A glutamate projects from a helix in the middle of our site, with aromatic side chains on one side and more acidic residues nearby. It belongs to a DUF4274 domain-containing protein from Bacillales, possibly a single domain of it, and our binder is an antibody Fv.

Target: MDDILYDESEQKRCKKIKRLDSSVLLHAVVNGYNWDDGPEAMIVAFENPACATITLFDLYERMDADYWLEMDEEEIAESEERKRWRMLAMQLKEKLADE

Starting antibody: VH: QVQLVQSGAEVKKPGSSVKVSCKASGGRSGSYSFGWVRQAPGQGLEWVGSVLATLRFPNYARKFQGRVTITADKSSNIAYMELTSLRFEDTAVYYCARREPYRISDTLIRSLRGLAVWGQGTTVTVSS VL: QSALTQPPSASGSPGQSVTISCTGTYNDGGYPDYVSWYQQHAGKVPKLMIFEDSERLSGVPDRFSGSKSGNTASLTVSGLQAEDEADYYCSSDLDFARSIVFGGGTKLTVL

A model of the two together, with the target as the first chain:
């Protein structure tokens, strides 16, 4: 896949989210996220250490993490976007199960 | 389509406890928060709390903290709400309700913040 | 905790439009978020009509519409029909609490 088609606004959005040091702002980002924009911004939010645990519980529910976890491997393999959503769901479940 | 079926009506004495069950059946795989909403006779809707079933993470409205326990069993798809130290004003219909994701396509999911699916309600009467 | 204020009643004649307001009082810098609207006929369970401020649940007639401006959400019922006579509740999600607050409800009467 040619990454040149990558939207400059997505790259700027991810950079902005990565630099956030406010749990309140990260919460607003997660809860206002447009699902049409794919998983990358939410992966960056998950990886940001300022993101509150309560926000990650919201992300788990809002992205329907169980749907991605329970999807057949053949279906996940159909696209890179599905693989990235599954990966995020797995990381969320692993992190939140220890909480 | 998911259906929520609740346990039957209960008559309880003040100071006792009640445990209402809610079984989810049908619909697609995956599970979300089971919410509990009550409605006293002639009154409005009141949030009690929820549990995120897979992660067993409950949240309780401040009014009920300390008296309510909300649990779920993912394997059986049953959620429970237990309310202790019952008072006359706890007389109400107790509904379980659940969000459902709204899909735009096979690969796109819109998060659903509303309670799209409701159980039939369980009448709890607190009487001496 | 935030509160949502609805008028206790509203009315209209068949074919008219009625708007029900839902006004939030917030304590921590937010407006009512992710507003939903529920319809409840007498003796029945509540039914979700509108979610995410303005999104109509599948199967809900398009004469039901939701909007939000500032700290006030509105449900508009156009082309009022007799079966629209019911109680209507708004709700808002509370950030950081994973909790919901309901408005007090509005009894809609069709004249």
């Amino acid at each position: 896949m040619d990454d040149i088609l990558y939207d400059e606004s997505e790259q700027k959005r991810c950079k902005k989210i990565k630099r956030l040091d406010s749990s309140v702002l990260l919460h607003a980002v997660v809860n206002g996220y447009n699902w049409d924009d794919g998983p990358e911004a939410m992966i960056v939010a998950f990886e940001n250490p300022a993101c509150a645990t309560i926000t990650l519980f919201d992300l788990y529910e809002r992205m329907d993490a169980d749907y991605w976890l329970e999807m057949d491997e053949e279906e996940i393999a159909e696209s890179e976007e599905r693989k990235r959503w599954r990966m995020l769901a797995m990381q969320l479940k692993e992190k939140l199960a220890d909480e | 389509q998911v259906q929520l079926v609740q346990s039957g009506a209960e008559v309880k004495k003040p100071g006792s406890s009640v445990k209402v069950s809610c079984k989810a059946s049908g619909g697609r795989s995956g599970s979300y928060s089971f919410g509990w909403v009550r409605q006293a006779p002639g009154q409005g809707l009141e949030w009690v709390g929820s549990v995120l079933a897979t992660l067993r993470f409950p949240n309780y409205a401040r009014k009920f903290q300390g008296r309510v326990t909300i649990t779920a069993d993912k394997s059986s798809n049953i959620a429970y709400m237990e309310l202790t130290s019952l008072r006359f004003e706890d007389t109400a219909v107790y509904y379980c309700a659940r969000r459902e994701p709204y899909r735009i396509s096979d690969t796109l999911i819109r998060s659903l913040r509303g309670l799209a699916v409701w159980g039939q309600g369980t009448t709890v009467t607190v009487s001496s | 905790q935030s509160a949502l204020t609805q008028p206790p009643s509203a009315s209209g004649s068949p074919g008219q439009s009625v708007t029900i307001s839902c006004t939030g009082t917030y304590n921590d810098g937010g407006y009512p978020d992710y507003v939903s609207w529920y319809q409840q006929h007498a003796g029945k369970v509540p039914k979700l009509m509108i979610f995410e401020d303005s999104e109509r649940l599948s199967g809900v007639p398009d004469r039901f519409s939701g909007s939000k401006s500032g700290n006030t959400a509105s449900l508009t019922v156009s082309g009022l029909q007799a079966e629209d006579e019911a109680d209507y509740y708004c709700s808002s999600d509370l950030d950081f609490a994973r909790s919901i607050v309901f408005g007090g409800g509005t009894k809609l009467t069709v004249l």

Every structure here is computed, and every effect comes from a model's assessment of the interface, with nothing measured. Residues marked HC or LC belong to the heavy or light chain, numbered sequentially along each; unmarked residues are the target's, including that glutamate, Glu61. Each trial modifies the template, our best design so far.

We begin with HC Thr54Leu, HC Arg99His and HC Ser111Leu. The threonine touches Tyr60 and hydrogen-bonds to Asp66, the arginine pairs with Glu61, and the serine rests against Trp35 and Arg62. The modelled interaction gets much weaker. No reliable pose emerges; losing polar partners for the acids may contribute.

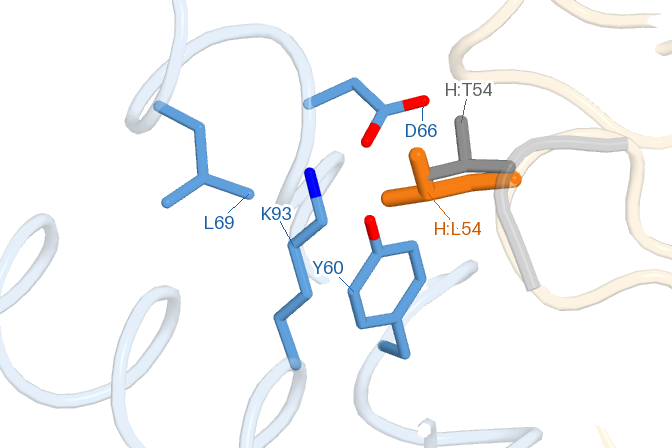
HC Thr54Leu overlaid on the template's pose near Tyr60 and Asp66, with the old side chain gray, the new orange and target residues blue. Each close-up shows one of several predicted models, with close polar atoms joined by dashes; the text counts only contacts that most of the models share.

Next come HC Ser33His, HC Thr54Lys and HC Arg113Tyr. The serine hydrogen-bonds to Glu61, the threonine to Asp66, and the arginine to Asn31 while lying against Arg62. The calculation strongly disfavors this set. Its placement is uncertain, so we cannot single out a cause.

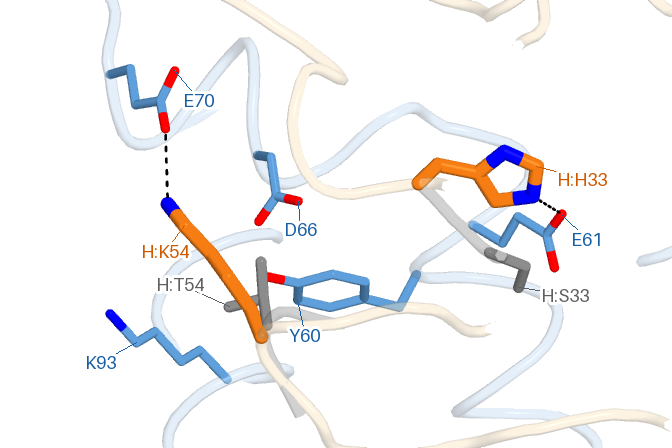
HC Thr54Lys and HC Ser33His with Tyr60, Glu61 and Asp66.

In CDR-H3 we try HC Asp106Phe, HC Thr107Leu and HC Leu108Met. The aspartate makes a backbone hydrogen bond with Tyr67, the threonine meets Arg82, and the leucine grazes Trp35, Asp36 and Glu81. These replacements are expected to hurt badly. No pose is dependable, but a greasier loop may suit these charged neighbors poorly.

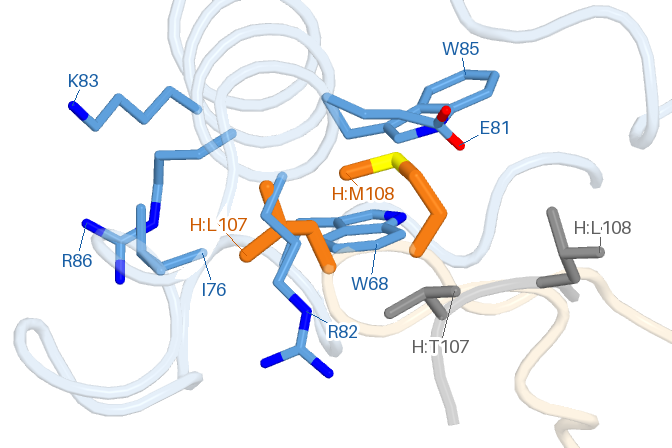
HC Leu108Met and HC Thr107Leu overlaid on the template's pose near Glu81, Arg82 and Trp85.

Now take HC Leu52Val, HC Arg103Phe and HC Ser111Gly. The leucine covers Tyr60 and Glu61, the arginine pairs with Asp64 beside Tyr67, and the serine contacts Trp35 and Arg62. The result is a far weaker modelled interaction. The model finds no convincing arrangement, perhaps because packing and a salt bridge are given up together.

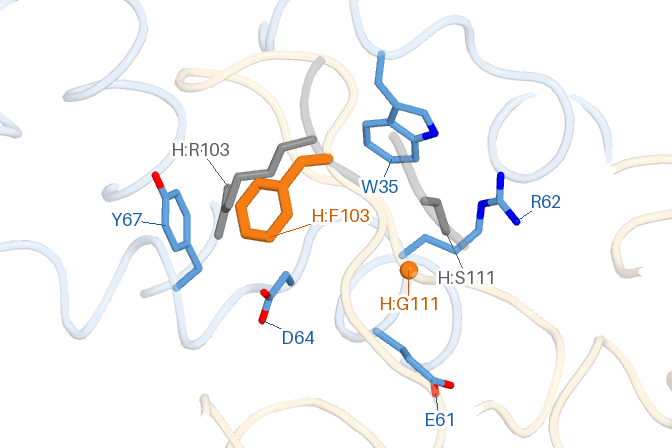
HC Ser111Gly and HC Arg103Phe with Trp35, Arg62, Asp64 and Tyr67.

HC Ser33Arg, on its own, replaces a hydrogen-bond partner of Glu61. The calculation disfavors it. The arginine does form a salt bridge with Glu61, but HC Arg28 loses its own with Asp64, and packing on Arg62 and Asn31 shifts. Accommodating the long side chain probably disturbs its neighbors.

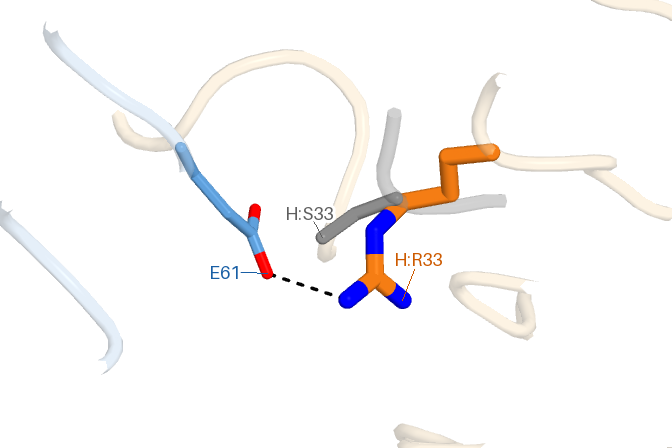
HC Ser33Arg with Glu61.

We turn to HC Ser31Glu, HC Leu55Lys and HC Thr107Ala. The serine brushes Asp66, the leucine nestles among Phe57, Tyr60 and Leu96, and the threonine leans on Arg82. Together they are expected to hurt greatly. Without a trustworthy pose, we can only suspect the acid placed near Asp66 or the charge placed in a hydrophobic patch.

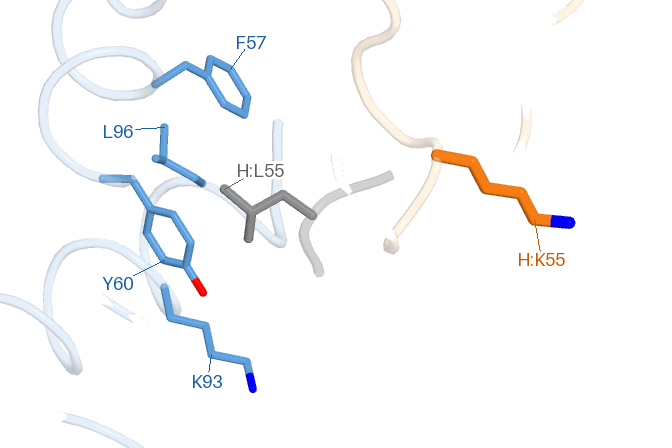
HC Leu55Lys overlaid on the template's pose near Phe57, Tyr60 and Leu96.

HC Thr54His changes only the threonine that touches Tyr60 and bonds to Asp66. The modelled interaction gets weaker, and the pose is again uncertain. Since leucine and lysine also appear in disfavored variants, this position may need something small.

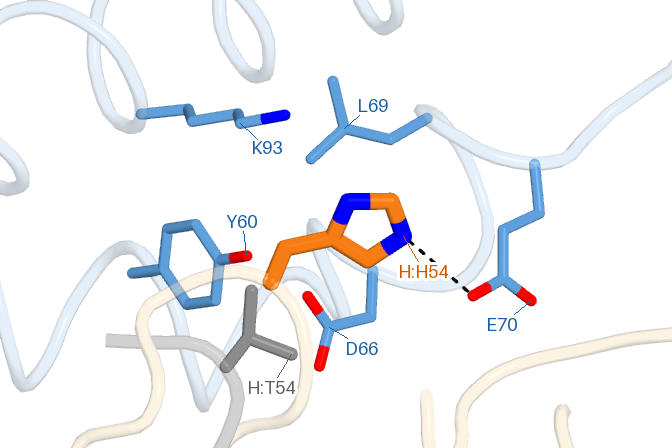
HC Thr54His with Tyr60, Asp66 and Lys93.

Consider HC Tyr32His, HC Leu52Ile and HC Phe57Lys. The tyrosine hydrogen-bonds to Asp64, the leucine lies over Tyr60 and Glu61, and the phenylalanine meets Ile54 and Phe57. The calculation strongly favors the combination, which becomes the template. The histidine rests on Asp66 and hydrogen-bonds to Glu70, while isoleucine and lysine both contact Phe57. Elsewhere, HC Leu55 reaches Ala97 and HC Arg113 pairs with Asp58. The antibody seems to settle differently, and no single replacement can take the credit.

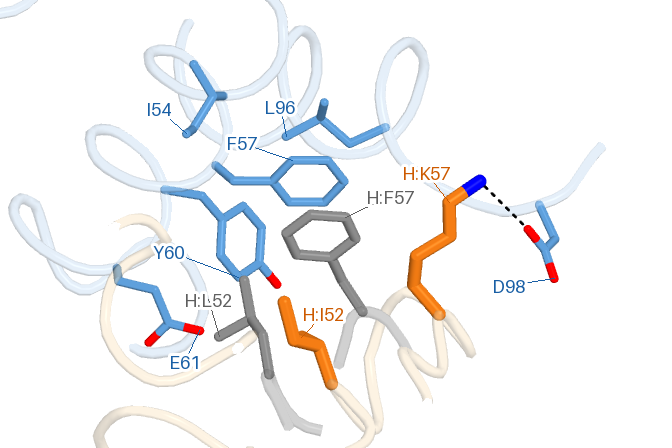
HC Phe57Lys and HC Leu52Ile with Ile54, Phe57, Tyr60 and Glu61.

On this template we make HC Arg99Gly, HC Ile109Leu and HC Ser111Tyr. The arginine pairs with Glu61, the isoleucine touches Asp64, and the serine skims Glu61 and Arg62. This trial is expected to hurt. Leucine keeps the Asp64 contact, but neither glycine nor tyrosine holds the target steadily, so the lost salt bridge may go uncompensated.

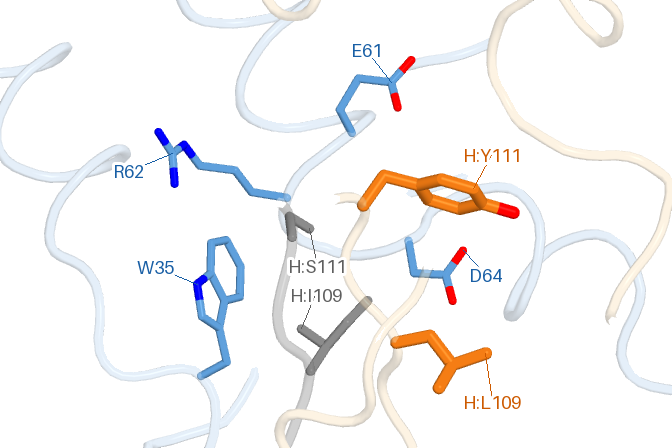
HC Ile109Leu and HC Ser111Tyr with Glu61, Arg62 and Asp64.

LC Tyr34Phe removes the hydroxyl from a ring that only grazes Asn31. The modelled interaction weakens. Phenylalanine lightly touches Asn31 and Arg62, while LC Tyr31 loses Ser23, Val24 and His27. The hydroxyl may help position the loop, though the local contacts explain little.

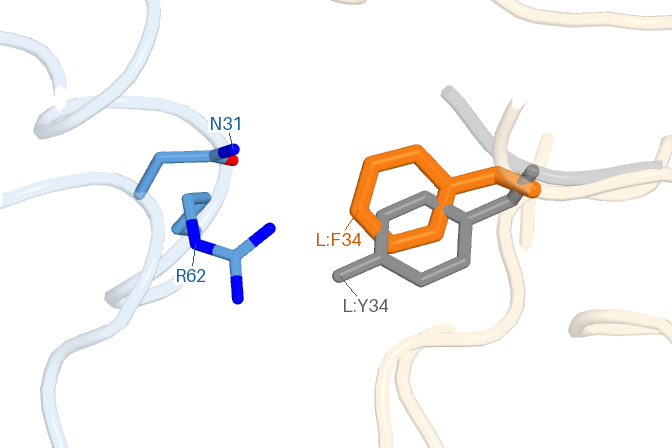
LC Tyr34Phe with Asn31 and Arg62, the template overlaid on the variant's pose.

Then we combine HC Ser33Ala, HC Leu108Tyr and LC Phe96Val. The serine and leucine make glancing contact with Glu61 and Asp36 respectively, and the phenylalanine lies against Asp58, Glu61 and Arg62. The calculation is essentially indifferent, so the template stays. Valine finds Ile54, while alanine and tyrosine have no steady partner. The old contacts may matter little here, or the effects may cancel.

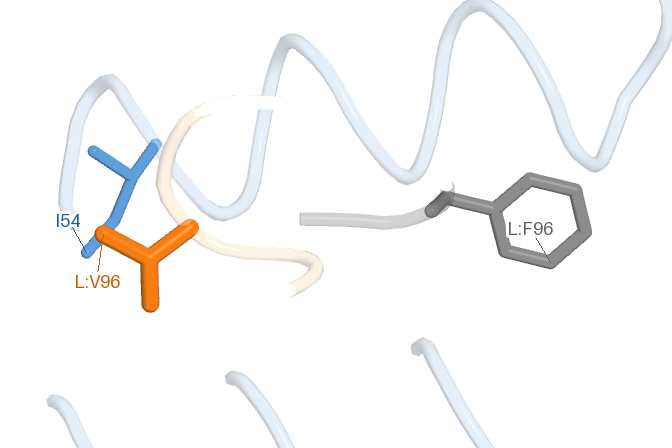
LC Phe96Val with Ile54, the template overlaid on the variant's pose.

Our next set is HC Leu55Trp, HC Arg103Tyr and LC Arg98Gly. The leucine contacts Phe57, Tyr60, Lys93, Leu96 and Ala97; the HC arginine pairs with Asp64 and touches Tyr67; the LC arginine rests on Phe57. The modelled interaction becomes much weaker. Tryptophan keeps the patch except Ala97, tyrosine offers Asp64 a hydrogen bond instead of a salt bridge, and glycine loses contact. Removing positive charge opposite an acidic surface is a plausible cost.

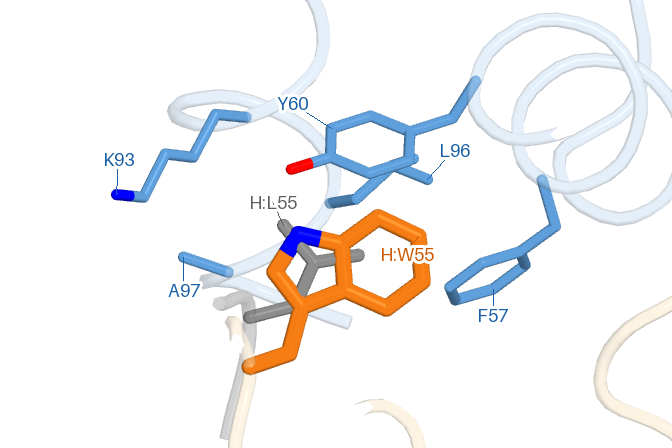
HC Leu55Trp with Phe57, Tyr60, Lys93, Leu96 and Ala97.

HC Asp106Arg reverses the charge of a residue that bonds to Tyr67, touches Trp68 and pairs with Arg82. It is strongly disfavored by the calculation. The arginine gives up those partners and merely brushes Asp36. Although the target is acidic overall, Arg82 probably repels a positive charge here.

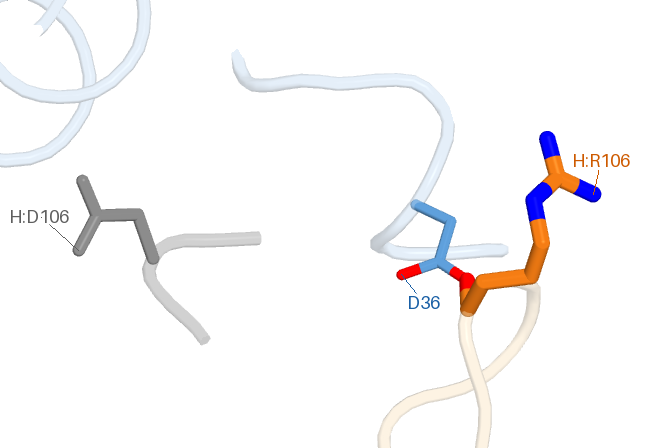
HC Asp106Arg with Asp36, the template overlaid on the variant's pose.

LC Asp95Thr replaces an acid that touches Ile54 and sits close to Asp58. This is expected to help, and we carry it forward. Threonine hydrogen-bonds to His27 and rests against Asp58, probably relieving repulsion between the acids while keeping a polar group.

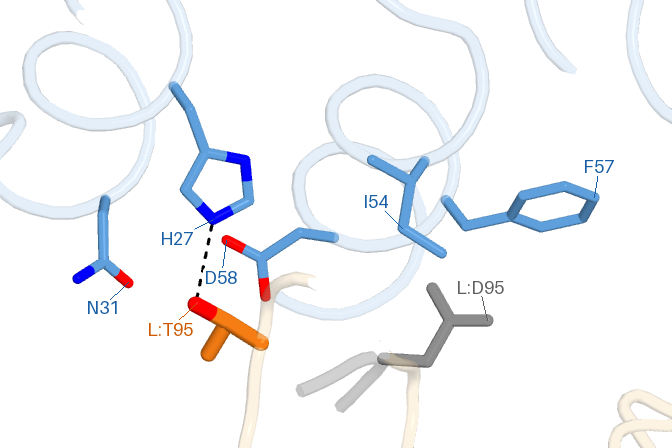
LC Asp95Thr with His27, Ile54 and Asp58.

We add HC Ser29Lys, HC Ser111Thr and LC Phe96Met. The serines respectively hydrogen-bond to Glu70 and graze Glu61, and the phenylalanine now touches His27. The modelled interaction gets stronger, giving a new template. Lysine lies along Glu70 and Met71 and pairs with Glu75. Threonine hydrogen-bonds to the Glu61 backbone and to Arg62, and methionine spans His27 and Ile54. These gains, which we cannot separate, apparently outweigh losing the salt bridge between HC Arg99 and Glu61.

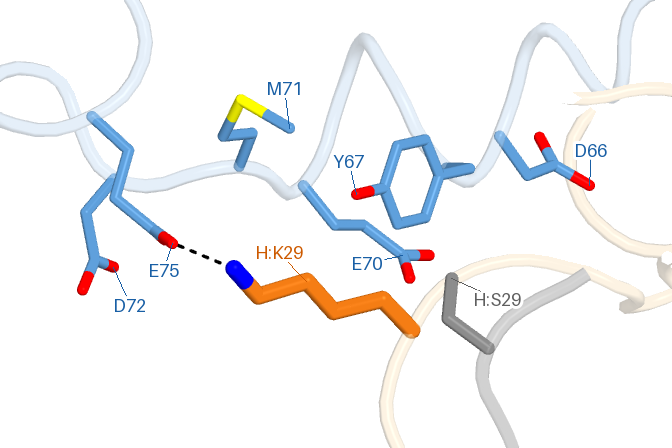
HC Ser29Lys with Glu70, Met71 and Glu75.

HC Ser31Leu alters a residue whose backbone hydrogen-bonds to Asp64. The modelled interaction hardly changes, and we keep the serine. Leucine preserves that bond, presumably because it does not depend on the side chain.

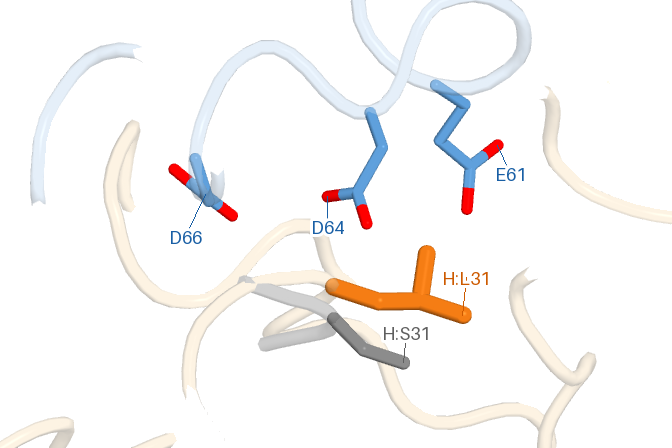
HC Ser31Leu with Glu61, Asp64 and Asp66.

The best design therefore carries HC Ser29Lys, Tyr32His, Leu52Ile, Phe57Lys and Ser111Thr, plus LC Asp95Thr and Phe96Met. The calculation favors it greatly over the start, and its pose is confidently predicted.

Final antibody: VH: QVQLVQSGAEVKKPGSSVKVSCKASGGRKGSHSFGWVRQAPGQGLEWVGSVIATLRKPNYARKFQGRVTITADKSSNIAYMELTSLRFEDTAVYYCARREPYRISDTLIRTLRGLAVWGQGTTVTVSS VL: QSALTQPPSASGSPGQSVTISCTGTYNDGGYPDYVSWYQQHAGKVPKLMIFEDSERLSGVPDRFSGSKSGNTASLTVSGLQAEDEADYYCSSDLTMARSIVFGGGTKLTVL

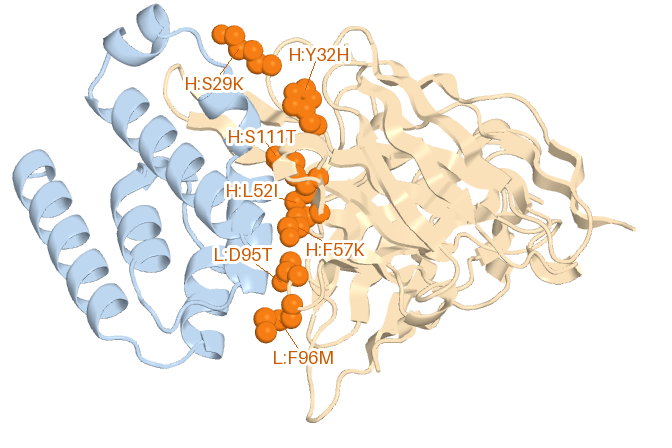
The final complex, with the target pale blue, the antibody pale orange and side chains that differ from the start as orange spheres.

So what does this target want? The predictions favor aliphatic side chains at HC 52 and 55 against Phe57 and Tyr60, with lysine at HC 57 alongside and methionine at LC 96 over Ile54. They favor histidine at HC 32 and lysine at HC 29 facing Glu70 and Glu75, arginine at HC 113 for Asp58, and small polar threonines at HC 54, HC 111 and LC 95. Many of these preferences come from combined replacements. The isolated ones give the firmest predicted cautions: avoid arginine at HC 33, histidine at HC 54, phenylalanine at LC 34, an acid at LC 95 beside Asp58, and a positive charge at HC 106 near Arg82.